The target is the paraneoplastic antigen Ma-like C-terminal domain-containing protein from Trichinella.

Target sequence: MAMLNQIEAFQPENGASWELYVERLNFYFEANDITSAEKKRAILMSVCGPSAFVMIRSLLTPRSLNEVTFEEIVSKVKEHFNPAPSEIVFRLRFHKRSQRLNENITEYVAALRNLSENCNFGNTLDDMLRDRFVGGIREEAIQRRLLAEPNLTFDLAQKIAIAAETAHKNTEEIRTANNEFASIQQDYHSNAHKSCTDDHCNIAFHTLCS

Starting minibinder: NNSSDDKDLERVLDALERYFEKREKNGDPDAAEAIYLIRKLKALLRDGGSKNAKEFERLAEKLLKYFQ

Predicted structure:
């Protein structure tokens, strides 16, 4: 194994290239058949020098060194020296954000608003929120209703989606109560039509299709 | 679809491609894969992005790992 003192400290203050430093480390790992992620991390932290050591620890906070891999350390330092424009990255996060399975409408709106805070959309903010919300909404029936609405705003889209979510919840509670009642009373006429035919969305659907 | 968010997303992907092209010239070994992902994302957007929403999200998440 080559001596560790042949790997010079990384000196960020001298304008040294992190990418070149990592490239030299990887050649050292290859030459000495070092494949263990833990050993690569240990060698990096042993040879990087006091300035780089302090910098790496501060970049990893609140995580400790033993909670991160060599690859994660390399990535974090690379970001530090070559930050992506944060606005552009936040815009990508915004544009890919769909409603999650365990997320209600209000939570999804809050998530979109939080992502938009760093997007610098300016005067287009409400249009961006509206378009992302409609495109990312989980329930296809609600999405179709929104797409059919003339002159849709983000505020109106939220109101329509919340009402549809509330109606769906109320329908499920009625069905659950009727199923419990029906199982207790085998001989009674079914009253399920009242709960199953509560079609307030049907009127709204005709309006949306115009 | 030529919605406002599709136009902005195309500008975002163009900017990210330029960012990674610069990093590739500076020796970043991850840049080539990032550029490949960006080009696939652009292709999905041009081919009717709503049809490919799941694949777009999957590839966008791979790309975003370079910023974590």
């Amino acid at each position: 194994m080559a001596m560790l003192n042949q790997i010079e400290a990384f000196q960020p203050e001298n304008g040294a290239s992190w990418e070149l430093y990592v490239e030299r480390l990887n050649f050292y790992f290859e030459a000495n058949d070092i494949t263990s992620a833990e050993k690569k991390r240990a060698i990096l932290m042993s040879v990087c020098g006091p300035s780089a050591f302090v910098m790496i620890r501060s970049l990893l906070t609140p995580r400790s060194l033993n909670e991160v891999t060599f690859e994660e350390i390399v990535s974090k330092v690379k970001e530090h020296f070559n930050p992506a424009p944060s606005e552009i990255v936040f815009r990508l996060r915004f544009h890919k954000r769909s409603q999650r399975l365990n997320e209600n409408i209000t939570e999804y709106v809050a998530a979109l608003r939080n992502l938009s805070e760093n997007c610098n959309f300016g005067n287009t903010l409400d249009d961006m929120l509206r378009d992302r919300f409609v495109g990312g909404i989980r329930e296809e029936a609600i999405q179709r209703r929104l797409l059919a609405e003339p002159n849709l705003t983000f505020d109106l889209a939220q109101k329509i989606a919340i009402a549809a979510e509330t109606a769906h919840k109320n329908t499920e509670e009625i069905r659950t109560a009727n199923n419990e009642f029906a199982s207790i009373q085998q001989d009674y006429h079914s009253n399920a039509h009242k709960s199953c035919t509560d079609d307030h969305c049907n009127i709204a659907f005709h309006t949306l299709c115009s | 679809n030529n919605s406002s968010d599709d136009k902005d997303l195309e500008r975002v992907l163009d900017a990210l491609e330029r960012y990674f092209e610069k990093r590739e010239k500076n020796g970043d070994p991850d840049a080539a894969e990032a550029i490949y992902l960006i080009r696939k994302l652009k292709a999905l957007l041009r081919d009717g992005g709503s049809k490919n929403a799941k694949e777009f999200e999957r590839l966008a998440e791979k790309l975003l790992k370079y910023f974590q």

Every structure here is a computer model, and every effect on binding is a prediction from evaluating those models, with nothing measured.

We begin in the binder's third helix with L64->F, and predicted affinity falls sharply. In the starting design, which is our template, L64 rests against the target's L92, R93 and K96. Leucine suits that spot, since it can meet both another leucine and the greasy stems of arginine and lysine. With phenylalanine, the model cannot place the binder reliably, so we have no new contacts to inspect. A reasonable inference is that the larger, rigid ring does not fit where leucine does. We keep L64.

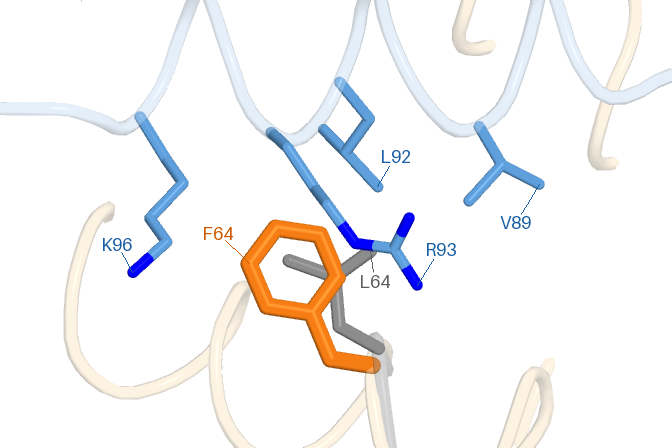
L64->F laid onto the template's pose near target residues V89, L92, R93 and K96, with the old side chain in gray, the new one in orange and the target's residues in blue. Throughout, dashed lines are the polar contacts of just the one model drawn; some don't hold up in repeat predictions, and the text doesn't count them.

Next comes K22->R, in the first helix, and this variant ranks about level with the template. The binder's lysine has no consistent partner on the target, and arginine only grazes the target's K78. We have traded one long, positive side chain for another at the margin of the interface, which probably explains the indifference. The template stays as it is.

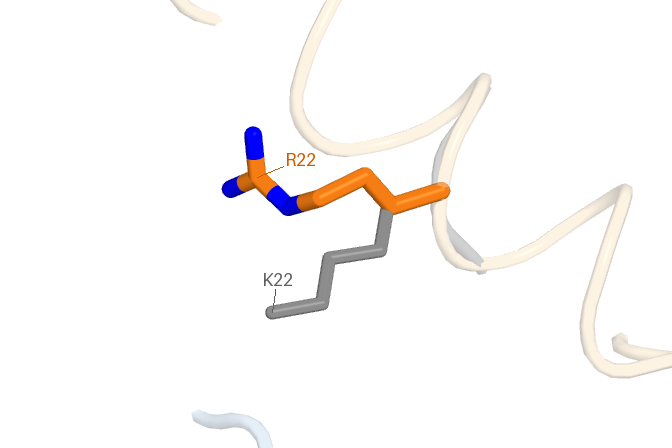
K22->R, with the old binder laid onto the new pose and no target residue near enough to draw.

At the beginning of the same helix, S4->F is strongly disfavored by the calculation. The binder's S4 makes a backbone hydrogen bond to the target's D131, and the phenylalanine variant has no dependable bound structure. A backbone bond does not in itself require serine, so the trouble may lie in bringing a bulky hydrophobic ring up against an acidic patch of the target. The edit is dropped.

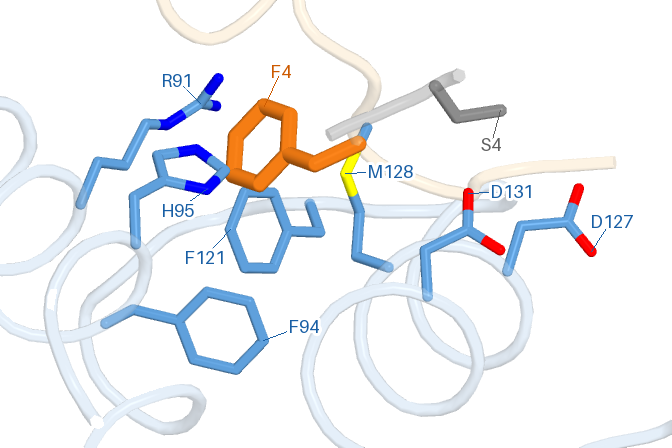
S4->F laid onto the template's pose, with target residues including H95, D127, M128 and D131.

Now go to the binder's C-terminus, where Q68->W ranks far worse. The glutamine residue has a backbone hydrogen bond to the target's E79, while tryptophan gives that up and leans on the target's R93. An aromatic ring against arginine is often a good pairing. Here, though, the binder's A60 also loses the target's K96, and its L63 loses the target's L92. It looks as if accommodating the ring unseats part of the third helix, so we stay with Q68.

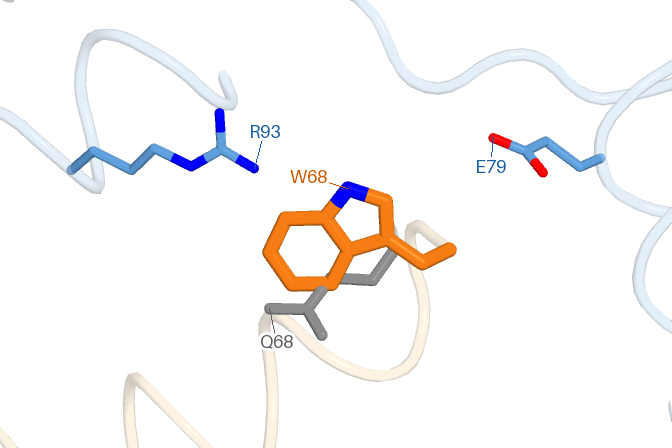
Q68->W with the target's E79 and R93.

With D8->N, back in the first helix, predicted affinity falls. The binder's aspartate forms a salt bridge with the target's R91 and a hydrogen bond with H95, and it lies against H95 and M128. Asparagine is nearly the same shape and keeps that packing, but it is neutral, and both polar interactions disappear. Elsewhere, the binder's S4 and D5 let go of the target's D131, and its E61 no longer packs against the target's K96. Because the shape changes so little, the comparison suggests that the negative charge is what matters. D8 stays.

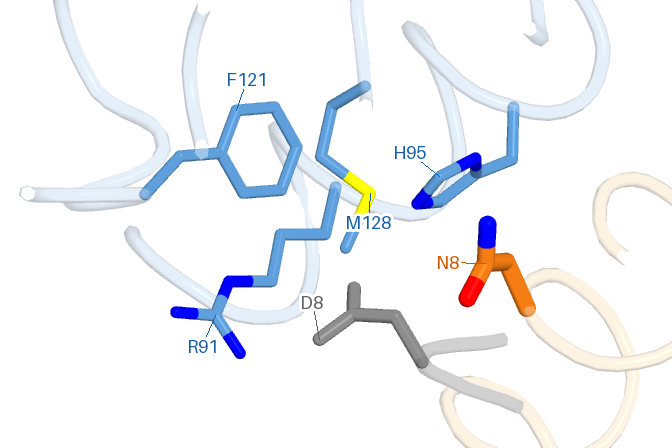
D8->N with the target's R91, H95, F121 and M128.

One residue along, L9->V brings a large drop in predicted affinity. Leucine and valine both touch the target's H95, so the local contact tells us little. The losses appear in the binder's third helix, where E61 stops packing against the target's K96 and L63 parts from the target's L92. Valine is shorter, branches close to the backbone and is less comfortable in a helix, so it may change how the binder's helices sit together. We retain the leucine.

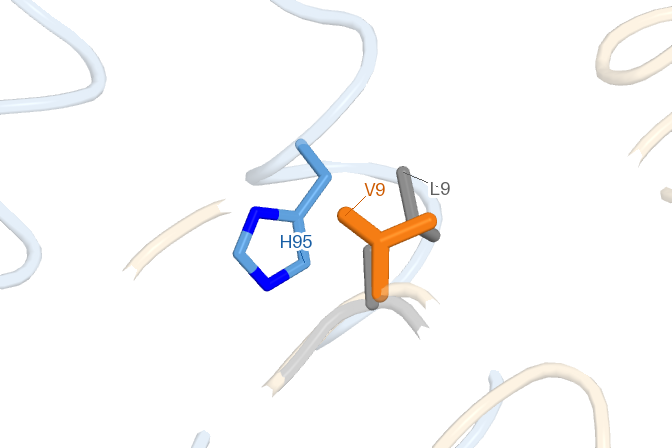
L9->V beside the target's H95, with the old binder laid onto the new pose.

At the same position, L9->Y also ranks far below the template. The leucine's contact with the target's H95 gives way to a complex too uncertain to interpret. Tyrosine adds both bulk and a polar hydroxyl, and either could be unwelcome. Taken with valine, this hints that position 9 needs a rather exact size and shape, and the template is unchanged.

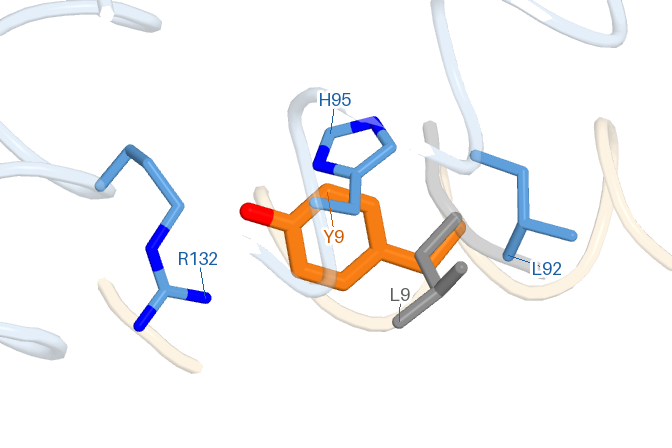
L9->Y laid onto the template's pose, with the target's L92, H95 and R132.

Farther down the first helix we have Y19->K, which the calculation disfavors heavily. The binder's tyrosine lies along a target loop, against P83, A84 and P85, and hydrogen bonds to the backbone of N82. Flat aromatic rings pack well on prolines, and tyrosine can make a polar bond at the same time. With lysine, no trustworthy docking emerges. Presumably a flexible, charged chain cannot replace that broad surface, although this edit does not separate the value of the ring from that of the hydroxyl. We keep Y19.

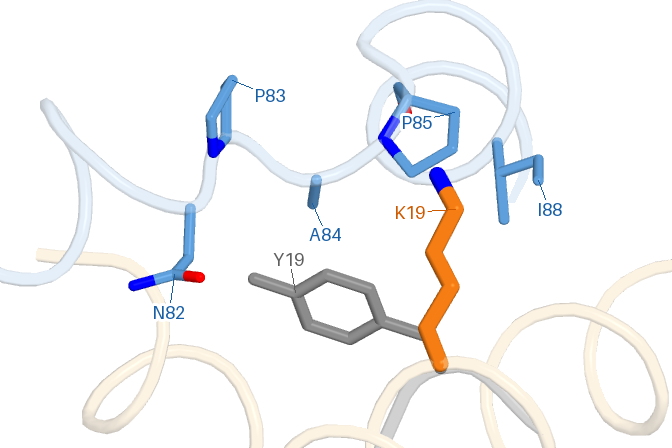
Y19->K laid onto the template's pose, with the target's N82, P83, A84, P85 and I88.

We return to the N-terminal end for D5->A, and predicted affinity rises. The binder's aspartate sits against the target's D131, which puts like charges close together. Alanine keeps the contact, removes the charge and makes a backbone hydrogen bond to D131. The likely gain is relief of repulsion, perhaps helped by alanine's liking for helices. Notice the contrast with position 8: removing a negative charge is costly opposite an arginine and helpful opposite an aspartate. The variant with A5 becomes the template.

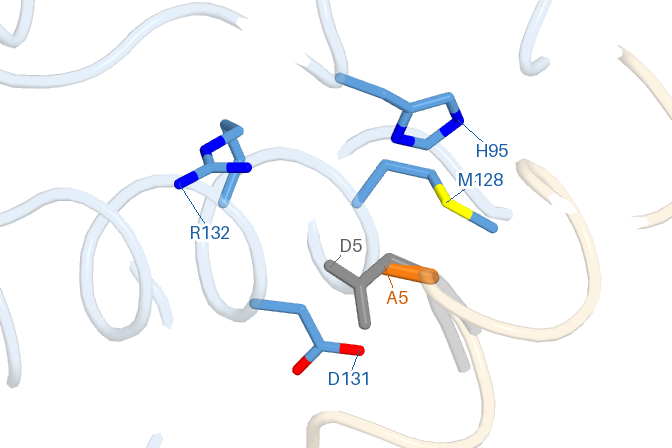
D5->A with the target's H95, M128, D131 and R132.

On that template, E57->K in the third helix ranks much worse. Either side chain only brushes the target's K96 and S98, so the direct contacts do not account for the size of the effect. At a distance, the binder's V12 loses the target's I88, and its D28 loses both its packing and its salt bridge with the target's K78. Electrostatics is a plausible cause, because the edit turns a negative charge positive near the target's K96 and R100, and charges act beyond touching range. E57 is retained.

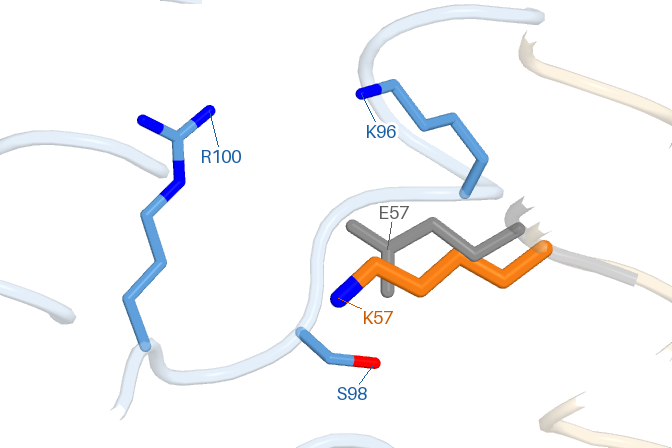
E57->K with the target's K96, S98 and R100.

The variant S4->P is favored by the calculation. In the current template, the binder's serine makes only glancing contact with the target's D127, M128 and D131, whereas proline settles against D127. Proline disrupts the middle of a helix, but it is often at home in the first turn, where it can steady the backbone. Set beside the phenylalanine result, this suggests room for a compact ring but not for a large, projecting one. We carry P4 forward, so the template now has both P4 and A5.

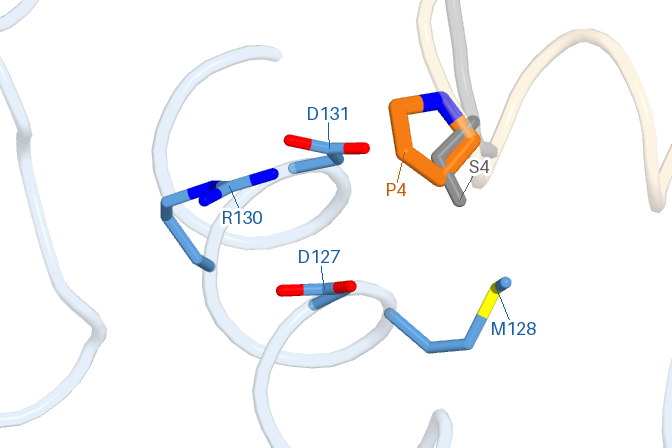
S4->P with the target's D127, M128, R130 and D131.

Now we make L9->F, and predicted affinity falls. Phenylalanine keeps leucine's contact with the target's H95 and reaches L92 as well. Meanwhile, the binder's P4 comes away from the target's D127, and its A15 from the target's I88. The ring may be shifting the first helix, buying a local contact at the expense of others along its length. Leucine has outranked a smaller side chain and two aromatic ones, and it stays.

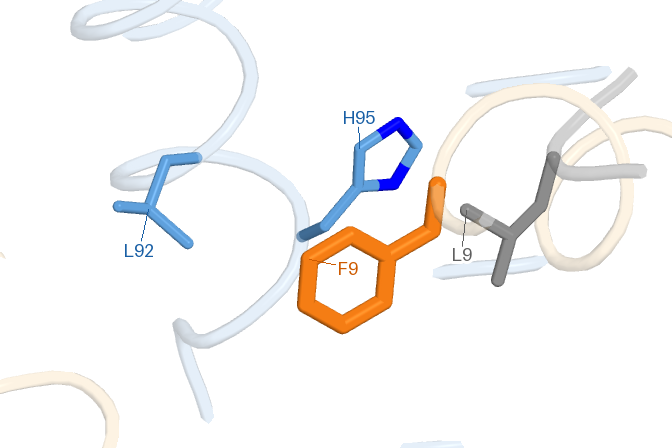
L9->F with the target's L92 and H95.

We revisit K22->R on the updated template, and the ranking is essentially unchanged. This time neither lysine nor arginine holds a steady contact with the target. That agrees with the earlier picture of a position with little role in the interface, and we keep K22.

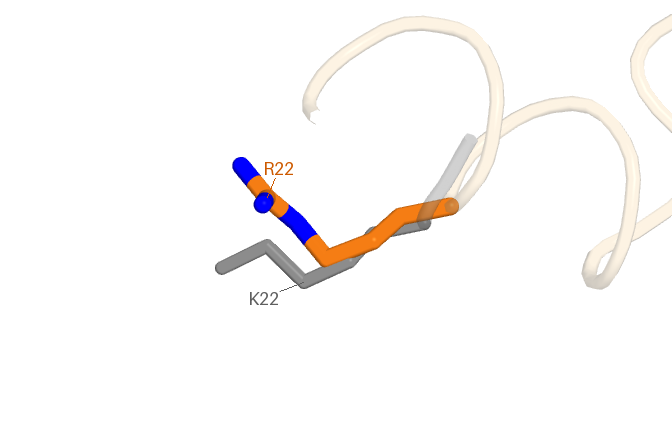
K22->R, with no target residue close enough to be shown.

In the loop leading into the first helix, S3->N leaves predicted affinity about where it was. The binder's serine just skims the target's D131, and asparagine makes fuller contact with it. Such a contact on a probably flexible tail may be worth very little. The template keeps S3.

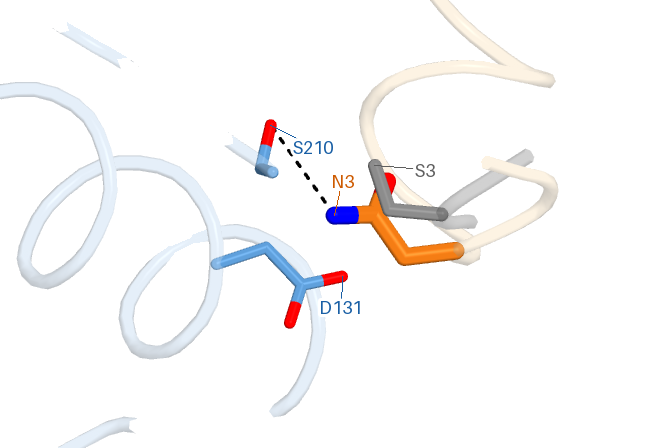
S3->N with the target's D131 and S210.

In the middle of the first helix, V12->T is neither favored nor disfavored by the calculation. The binder's valine nestles against the target's I88, R91 and L92, and threonine meets the same residues, while the binder's D8 picks up a contact with the target's F121. Threonine is close to valine in shape, with a hydroxyl in place of a methyl, so the site appears to tolerate a little polarity when the shape is preserved. With no clear gain, we keep V12.

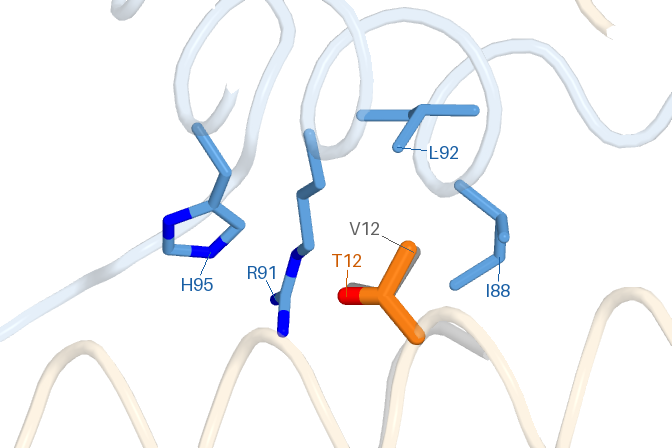
V12->T with the target's I88, R91, L92 and H95.

The best design overall therefore carries D5->A and S4->P. It ranks far better than the starting design in predicted affinity, and its interface is modelled with confidence.

Final sequence: NNSPADKDLERVLDALERYFEKREKNGDPDAAEAIYLIRKLKALLRDGGSKNAKEFERLAEKLLKYFQ

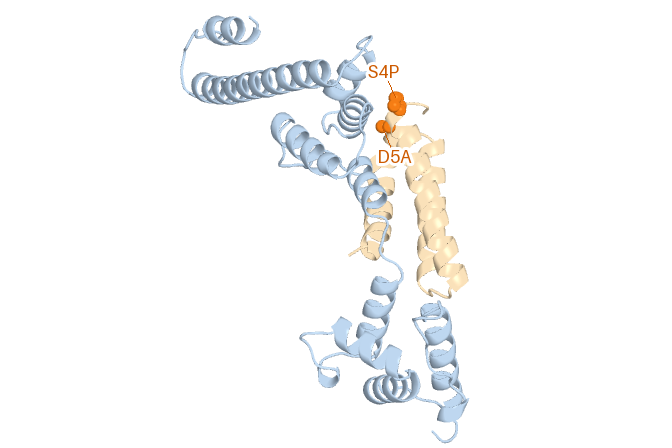
The whole final complex, with the target in pale blue, the binder in pale orange and the side chains that differ from the start as orange spheres.

So what does this target want from a binder? The predictions favor a hydrophobic center over the target's I88, V89 and L92, supplied by the binder's V12, A15, L16, L63, L64 and F67. Of these, only 12 and 64 are tested: position 12 accepts threonine, and position 64 prefers leucine to phenylalanine. The predictions also favor leucine at 9, against the target's H95, and tyrosine at 19, along the target's loop from N82 to P85.

Around that center, they favor acidic side chains facing the target's positive charges. The binder's D8 pairs with the target's R91, and in the final model its E57 forms salt bridges with the target's K96 and R100. The binder's E61 also pairs with the target's K96, and its D28 and D30 with the target's K78, though no edit tests those. Opposite the target's acidic D127 and D131, the preference is for compact, uncharged residues, with proline at 4 and alanine at 5. Positions 3 and 22 are indifferent to the conservative edits tried.

The calculation argues against an acid beside the target's D131, against neutralizing the binder's D8 or reversing the charge of its E57, and against valine at 9 or lysine at 19. It also disfavors the large aromatic rings tried at binder positions 4, 9, 64 and 68, even where a ring makes a new contact of its own.